# Shaping a nanobody against a DUF4296 domain-containing protein

The target is a DUF4296 domain-containing protein: MVQRLAVLGLAVLIIAGCKKQEQTKFTPPPDGKVTKELADKYIKAAKALELAIVRHQTYIRDFMRRFKIDSLSQLQDTAFIREHPEVMDAWQRLQRRWKEAEQDAYRRAGLTEDAFNWIGMALTDTINADIREYVQKALTAE

The starting nanobody, numbered sequentially like the target, is: QVQLVESGGGLVQVGGSLRLSCVVSGSFSRSLTIGWYRQAPGKRREMVADIDPFGFTNYAGSVKGRFTISRDNAKKTSYLQMNNVKPEDTGVYYCRLFRFLDYWGQGTQVTVSS

A model of the two together, with the target as the first chain:
């Protein structure tokens, strides 16, 4: 949910021209059950995303240090944006880097983004309680 | 075995301030989003605020400018600072940890009295 808030605001712009891959449409299982195969792919994607997020937090910290930014809310200040185009250029490259890492995590796990999101929602359904426990153990094992 | 424990609820006068805390025990990933939700009697549970792993925050319109969410990953804790509270802020406040799986706390009661 959260990763969509930061990204969705921009992704609407230039969809049509981008090449694509991964445009295979995901069709949810009609019985709503998450198979072990889907669960294993979900686990793989989630673990890759966790690593990517931790790395990206480091890039954000380094960016803030380099440009002497105390709070990311400064990037929403209209006057600051106008006066510091070099900071905004660097920030935009950072956001593109995150988007690429996110999509790579889905792709390498063999999922579309739609499939990943469906599985996450389906795991909250009681029909999937056993497979949810399997996923939970895998994601919280150290 | 991830558990969320809220604290800091209680009685607060209109216009006052209160700080809620949510401590995560067990495996914690700083890659998860932390949210605060509330439920008044007879109403649906509604989002109050959330904070993503990168520090971006979202607020319900009714609390924007009055409430501030923060997180301290080293302490596995999220805070909800509630300022200038109003009677409609009364309810049970729940901490939620989510992204890959959903985890909810037990809730802490906040009562705003005049």
């Amino acid at each position: 949910m959260v990763q969509r808030l930061a990204v969705l605001g921009l992704a609407v712009l230039i969809i049509a021209g981008c090449k694509k891959q991964e445009q295979t449409k995901f069709t949810p299982p009609p019985d709503g059950k998450v198979t072990k195969e889907l669960a294993d792919k979900y686990i793989k994607a989630a673990k890759a995303l966790e690593l990517a997020i931790v790395r990206h937090q480091t890039y954000i910290r380094d960016f803030m240090r380099r440009f002497k930014i105390d709070s990311l809310s400064q990037l929403q200040d209209t006057a600051f944006i106008r006066e510091h185009p070099e900071v905004m250029d660097a920030w935009q490259r950072l956001q593109r880097r995150w988007k690429e890492a996110e999509q790579d995590a889905y792709r390498r796990a063999g999922l579309t983004e739609d499939a990943f999101n469906w599985i996450g929602m389906a795991l909250t359904d009681t029909i999937n309680a056993d497979i949810r426990e399997y996923v939970q153990k895998a994601l919280t094992a150290e | 075995q991830v558990q969320l424990v809220e604290s800091g609820g209680g009685l607060v006068q209109v216009g006052g301030s209160l700080r809620l805390s949510c401590v995560v025990s067990g495996s914690f990933s700083r890659s998860l989003t932390i949210g605060w939700y509330r439920q008044a009697p007879g109403k649906r549970r509604e989002m109050v605020a959330d904070i993503d792993p990168f520090g971006f925050t979202n607020y319900a319109g009714s609390v924007k400018g009055r409430f501030t969410i923060s997180r301290d990953n080293a302490k596995k804790t999220s805070y909800l600072q509630m300022n200038n509270v109003k009677p409609e802020d009364t309810g049970v406040y729940y901490c939620r940890l989510f992204r890959f799986l959903d985890y909810w706390g037990q809730g802490t009661q906040v009562t705003v009295s005049s």

Every complex here is a computed model, and every binding outcome is a prediction rather than a measurement.

## Across the three binding loops

What does F98M do in the binder's CDR3? Predicted affinity is essentially unchanged, so the starting design remains the incumbent, the best so far. Neither phenylalanine nor methionine makes a lasting contact with the target, which may explain the indifference.

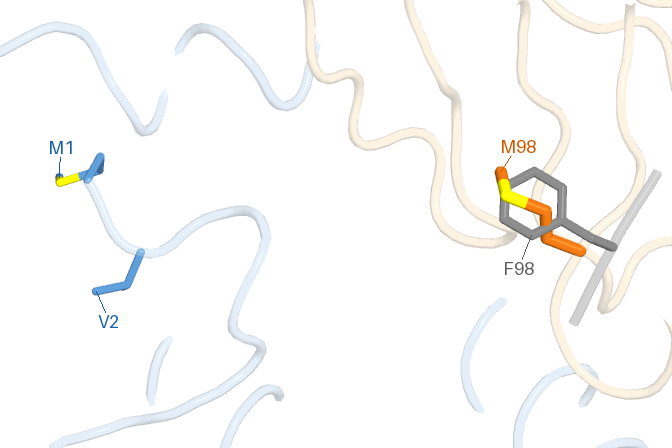
F98M with target M1 and V2, the old side chain in gray, the new in orange and target residues in blue. Here and below, any dashes link polar atoms that lie close in one sampled model; the text goes by what most predictions agree on, which may be fewer bonds.

What about S29Y+R30Q+D102Q, spanning CDR1 and CDR3? Predicted affinity is much lower. In the incumbent, S29 hydrogen-bonds to target E50, R30 to target Q57, and the D102 backbone to target R132. The variant cannot be placed reliably on the target, and no single substitution can take the blame.

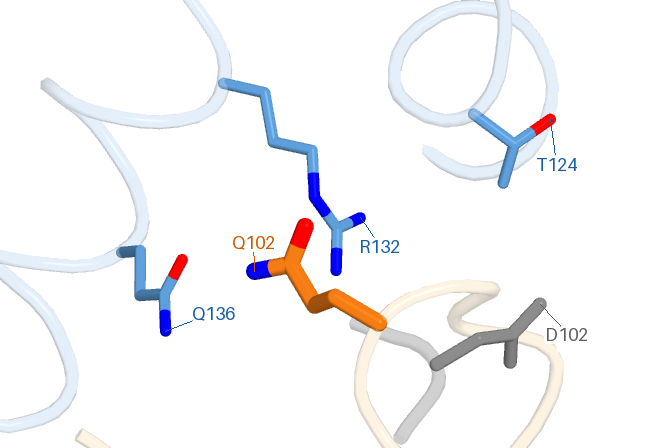
D102Q with target T124, R132 and Q136, the variant laid onto the earlier pose.

How does the aromatic trio S31F+T33Y+F54Y fare? It gives far lower predicted affinity and no dependable pose. Binder S31 lies against target E50 and I53, T33 has no regular partner, and F54 nestles among target I53, H56, Q57, I60 and W98. Crowding is plausible, but its source is unresolved.

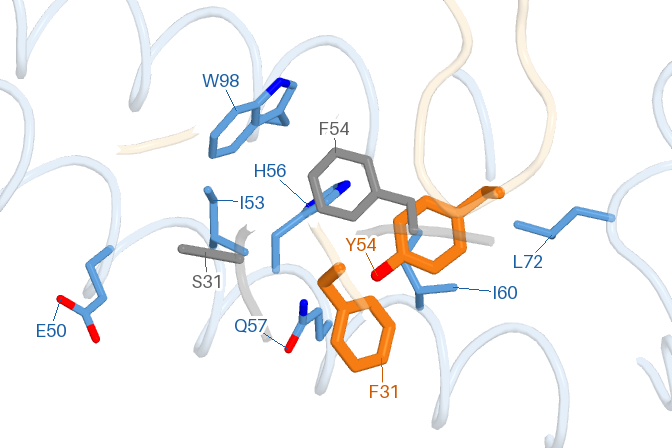
F54Y and S31F with target E50, I53, H56, Q57, I60 and W98.

## CDR3 and the edges of the site

What happens when F100I trades a ring for a branched chain? Predicted affinity is higher, and this variant becomes the incumbent. Isoleucine keeps the packing against target A46 and L49 but gives up F116. The hydrogen bond to target Y42 passes from the backbone of binder residue 100 to that of L101. A smaller hydrophobic group may let the loop settle more comfortably.

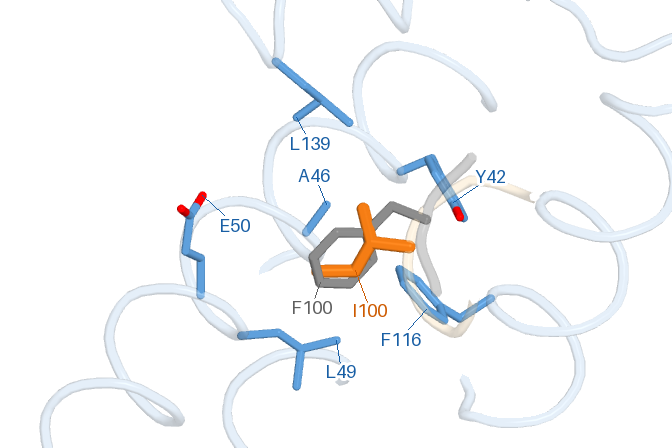
F100I with target Y42, A46, L49 and F116.

And if D102A trims a nearby side chain? Predicted affinity drops steeply, and the pose becomes uncertain. Binder D102 rests on target T124 while its backbone bonds to target R132. Alanine has the same backbone, so the inference is that the longer, acidic side chain helps hold this stretch in place.

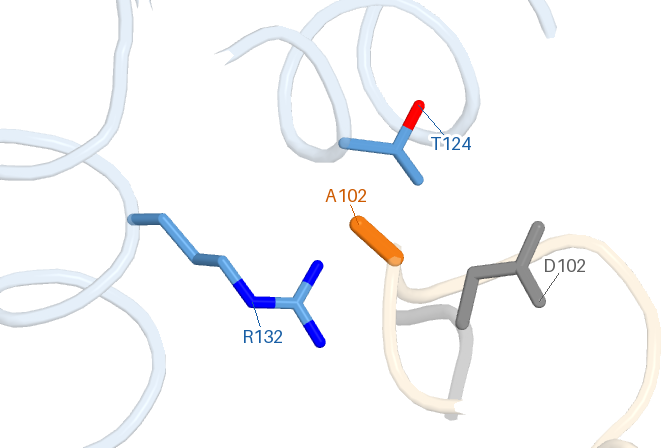
D102A with target T124 and R132, the variant superimposed on the earlier pose.

What comes of changing all three loops with S31V+T57H+L101Y? The result is much lower predicted affinity, without a trustworthy pose. In the incumbent, S31 meets target E50 and I53, T57 grazes target Q76, and L101 packs against target Q136 and L139. Tyrosine might fit poorly in the leucine's place, though this variant cannot isolate that effect.

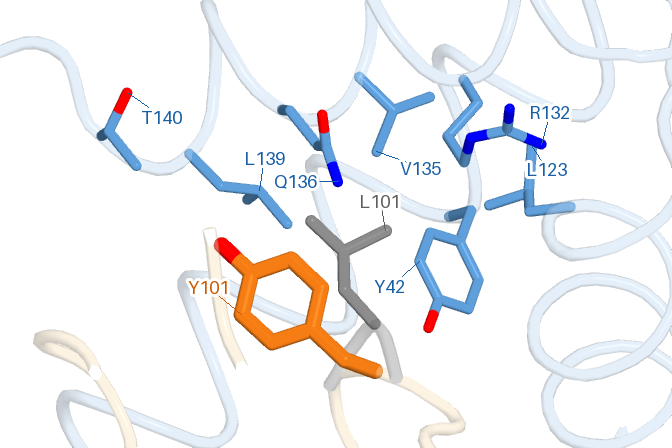
L101Y with target Y42, R132, Q136 and L139.

## CDR1 and CDR2 around target I53

What does F54Q, a polar substitution in CDR2, bring? Predicted affinity is far lower. The binder's phenylalanine covers a largely hydrophobic patch that includes target I53, I60 and W98. With glutamine no convincing pose emerges, perhaps because an amide is costly to bury and lacks the ring's broad surface.

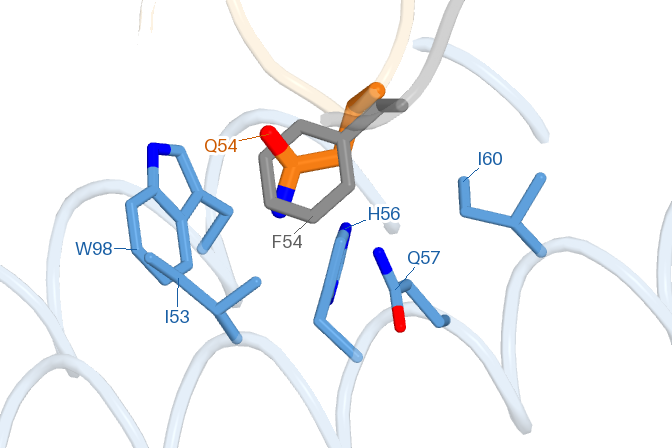
F54Q with target I53, H56, Q57, I60 and W98.

Does the hydrophobic F54V behave differently? It too has much lower predicted affinity. Valine still touches target I53, H56 and W98 but loses Q57 and I60. New contacts from binder F56 to target Q95 and W98, and from the binder's R99 backbone to target Y42, do not compensate. Together, the two substitutions suggest that position 54 needs both bulk and a nonpolar surface.

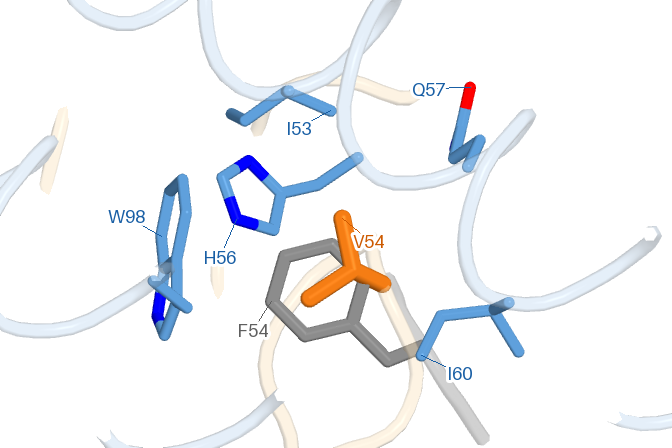
F54V with target I53, H56, Q57, I60 and W98.

Where does S31V+L32Y+F56I lead? To higher predicted affinity, and all three substitutions are carried forward. Binder V31 keeps target I53 but leaves E50, position 32 still has no stable partner, and I56 meets target W91 as the phenylalanine does.

Elsewhere, binder R30 gains a hydrogen bond to target Q57, L101 reaches target R132, and the bond to target Y42 returns to the I100 backbone. Credit belongs to the group: S31V also appears in S31V+T57H+L101Y, with the opposite outcome.

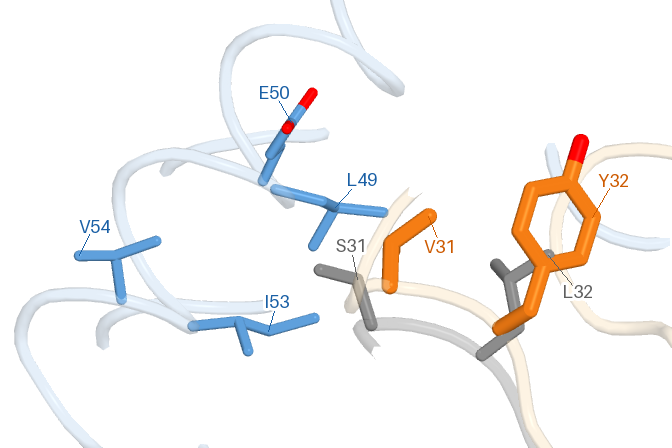
S31V and L32Y with target L49, E50, I53 and V54.

What if S29G removes a side chain altogether? Predicted affinity stays about level, and the incumbent keeps its serine. In this background either residue only brushes target E50, so there seems little to lose.

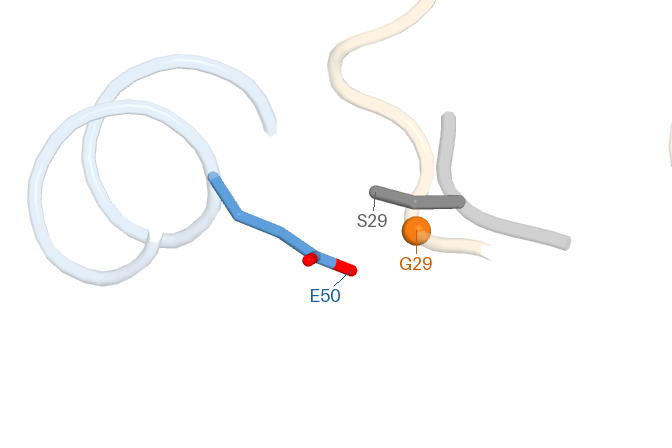
S29G with target E50.

How does CDR2 respond to P53M? Predicted affinity rises, making this the new incumbent. The proline lies against target I53, with a backbone hydrogen bond to target Q57, whereas methionine reaches target W98.

Binder V31 adds target L49 and W98, and F54 exchanges target Q57 for W91. Binder S27 loses target T140, and I100 loses its bond to target Y42. Fuller hydrophobic packing around the tryptophans plausibly outweighs these losses, since flexible methionine molds well to aromatic rings.

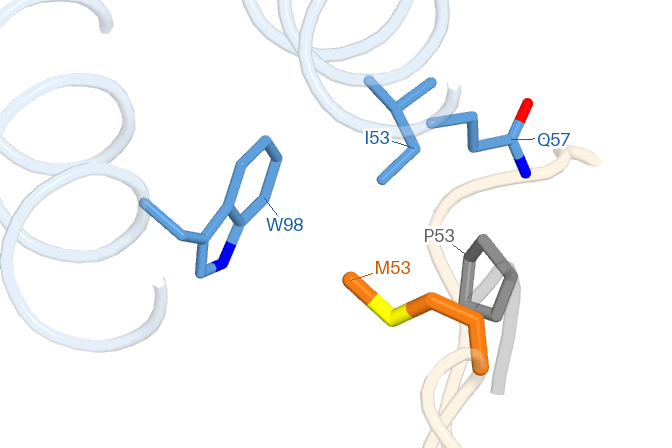
P53M with target I53, Q57 and W98.

What does a positive charge do in S29K? Predicted affinity is lower. The serine's hydrogen bond to target E50 gives way to a salt bridge, and binder R30 and Y32 also engage that glutamate. Although Y32 picks up target I53, binder V31 loses target L49, I53 and W98. The new polar contacts appear to come at the expense of more valuable packing.

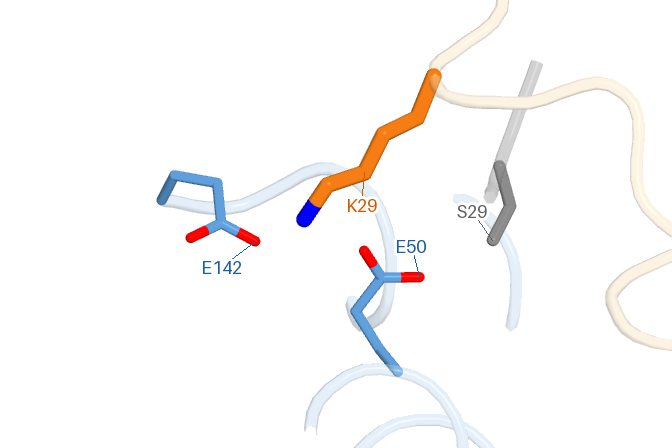
S29K with target E50 and E142, the old binder laid onto the new pose.

## CDR3 between target L49 and R132

What follows from T57F+I100K+Y103N? Predicted affinity falls a long way, and the binder's placement is unclear. In the incumbent, T57 skims target Q76 and Y103 skims target R132 and Q136, while I100 packs against target A46, L49 and E50. Burying lysine on that partly nonpolar patch could be costly, but the other substitutions may contribute.

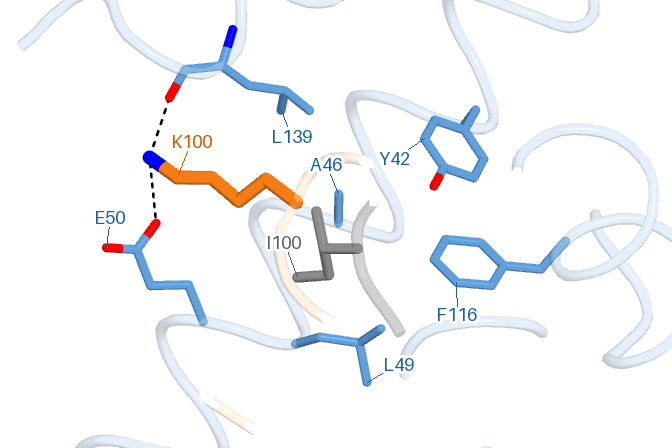
I100K with target A46, L49, E50 and F116.

Is the answer different for S29K+I100Y+Y103E? No, predicted affinity is again much lower, with no reliable pose. The variant replaces the serine bonded to target E50, enlarges the residue on target A46 and L49, and puts an acid near target R132. S29K is unfavorable alone, so the tyrosine's share is unknown.

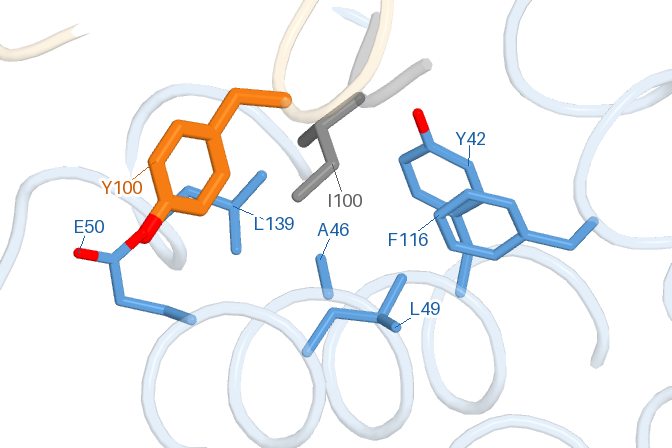
I100Y with target Y42, A46, L49 and E50.

And I100Y+D102E+Y103F, confined to CDR3? This also yields far lower predicted affinity. The incumbent's I100 sits on target A46, L49 and E50, its D102 on target G120, M121 and T124, and its Y103 at the fringe. The variant's pose is too uncertain to show which contacts survive.

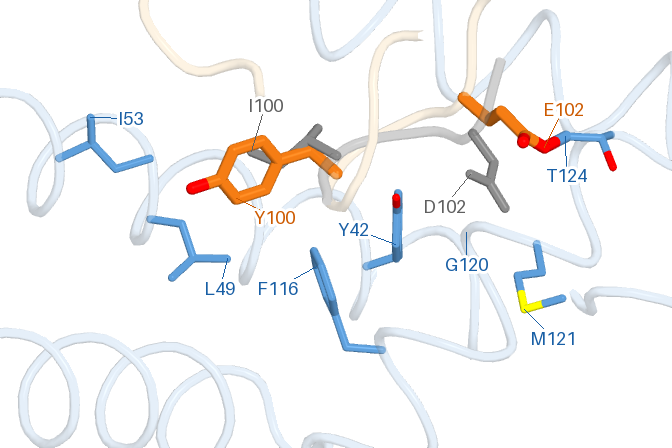
I100Y and D102E with target Y42, L49, G120, M121 and T124.

What, then, does D102E do alone? Predicted affinity hardly moves, and aspartate stays. The binder's glutamate loses target G120 and M121 but retains T124 and the backbone bond to R132. That tolerance shifts suspicion in the previous variant toward I100Y, although Y103F or the combination could be responsible.

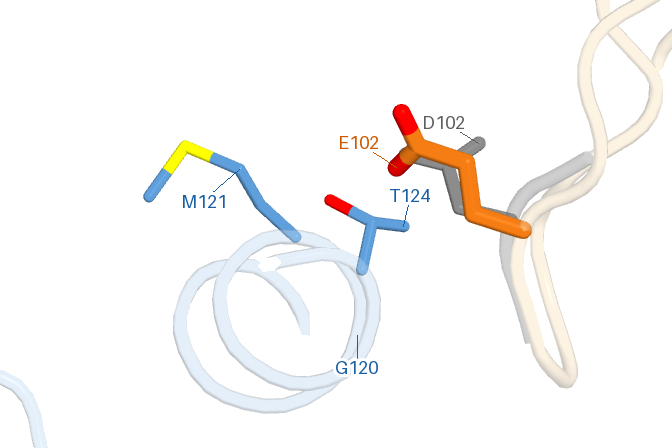
D102E with target G120, M121 and T124.

## The arginines of CDR1 and CDR3

What is the effect of R30L? Predicted affinity is sharply lower. The arginine leans on target I53 and hydrogen-bonds to target Q57, while leucine finds no lasting partner. Binder F54 regains target Q57, but V31 and M53 both lose target W98, and V31 also loses target L49. Arginine's reach and polar tip may help position both loops.

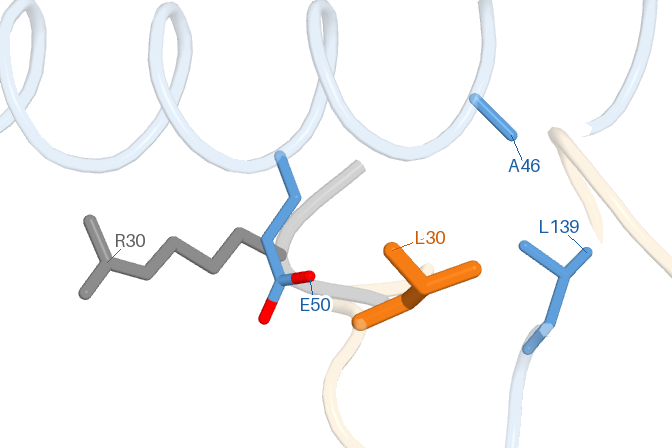
R30L with target A46, E50 and L139, the old binder superimposed on the new pose.

How does R99H compare with the incumbent? Its predicted affinity is much lower. Binder R99 forms a salt bridge with the target's E102, whereas histidine hydrogen-bonds to target E102 and Y106. Being shorter and mostly uncharged at neutral pH, histidine probably cannot replace the charge pairing.

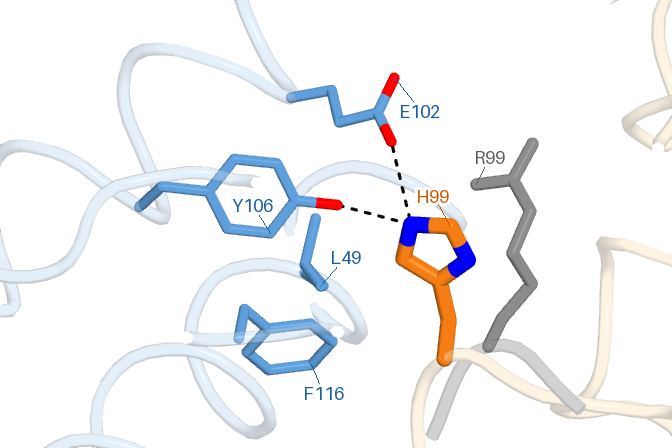
R99H with target L49, E102, Y106 and F116.

## The whole interface

The best design carries S31V+L32Y+P53M+F56I+F100I, with a confidently modeled interface and far higher predicted affinity than the start.

Its sequence is: QVQLVESGGGLVQVGGSLRLSCVVSGSFSRVYTIGWYRQAPGKRREMVADIDMFGITNYAGSVKGRFTISRDNAKKTSYLQMNNVKPEDTGVYYCRLFRILDYWGQGTQVTVSS

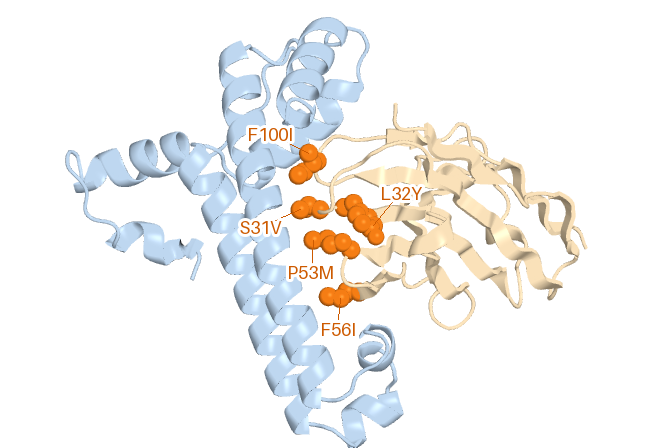
The final complex, with the target pale blue, the binder pale orange and side chains that differ from the start as orange spheres.

So what does this target want? The predictions favor fitted hydrophobic packing: binder F54 against target I53, I60, W91 and W98, a flexible M53 on target W98, and a compact I100 on target A46 and L49. Binder V31 joins this packing, though its benefit is seen only together with Y32 and I56. Among polar contacts, they favor binder R30 reaching target Q57, R99 pairing with target E102, and either acidic residue at binder position 102, with its backbone bonded to target R132.

They argue against a small or polar replacement for F54, alanine at 102, leucine at 30, histidine at 99 and, less certainly, lysine or tyrosine at 100. They also disfavor lysine at binder position 29, where a new salt bridge comes with lost hydrophobic packing.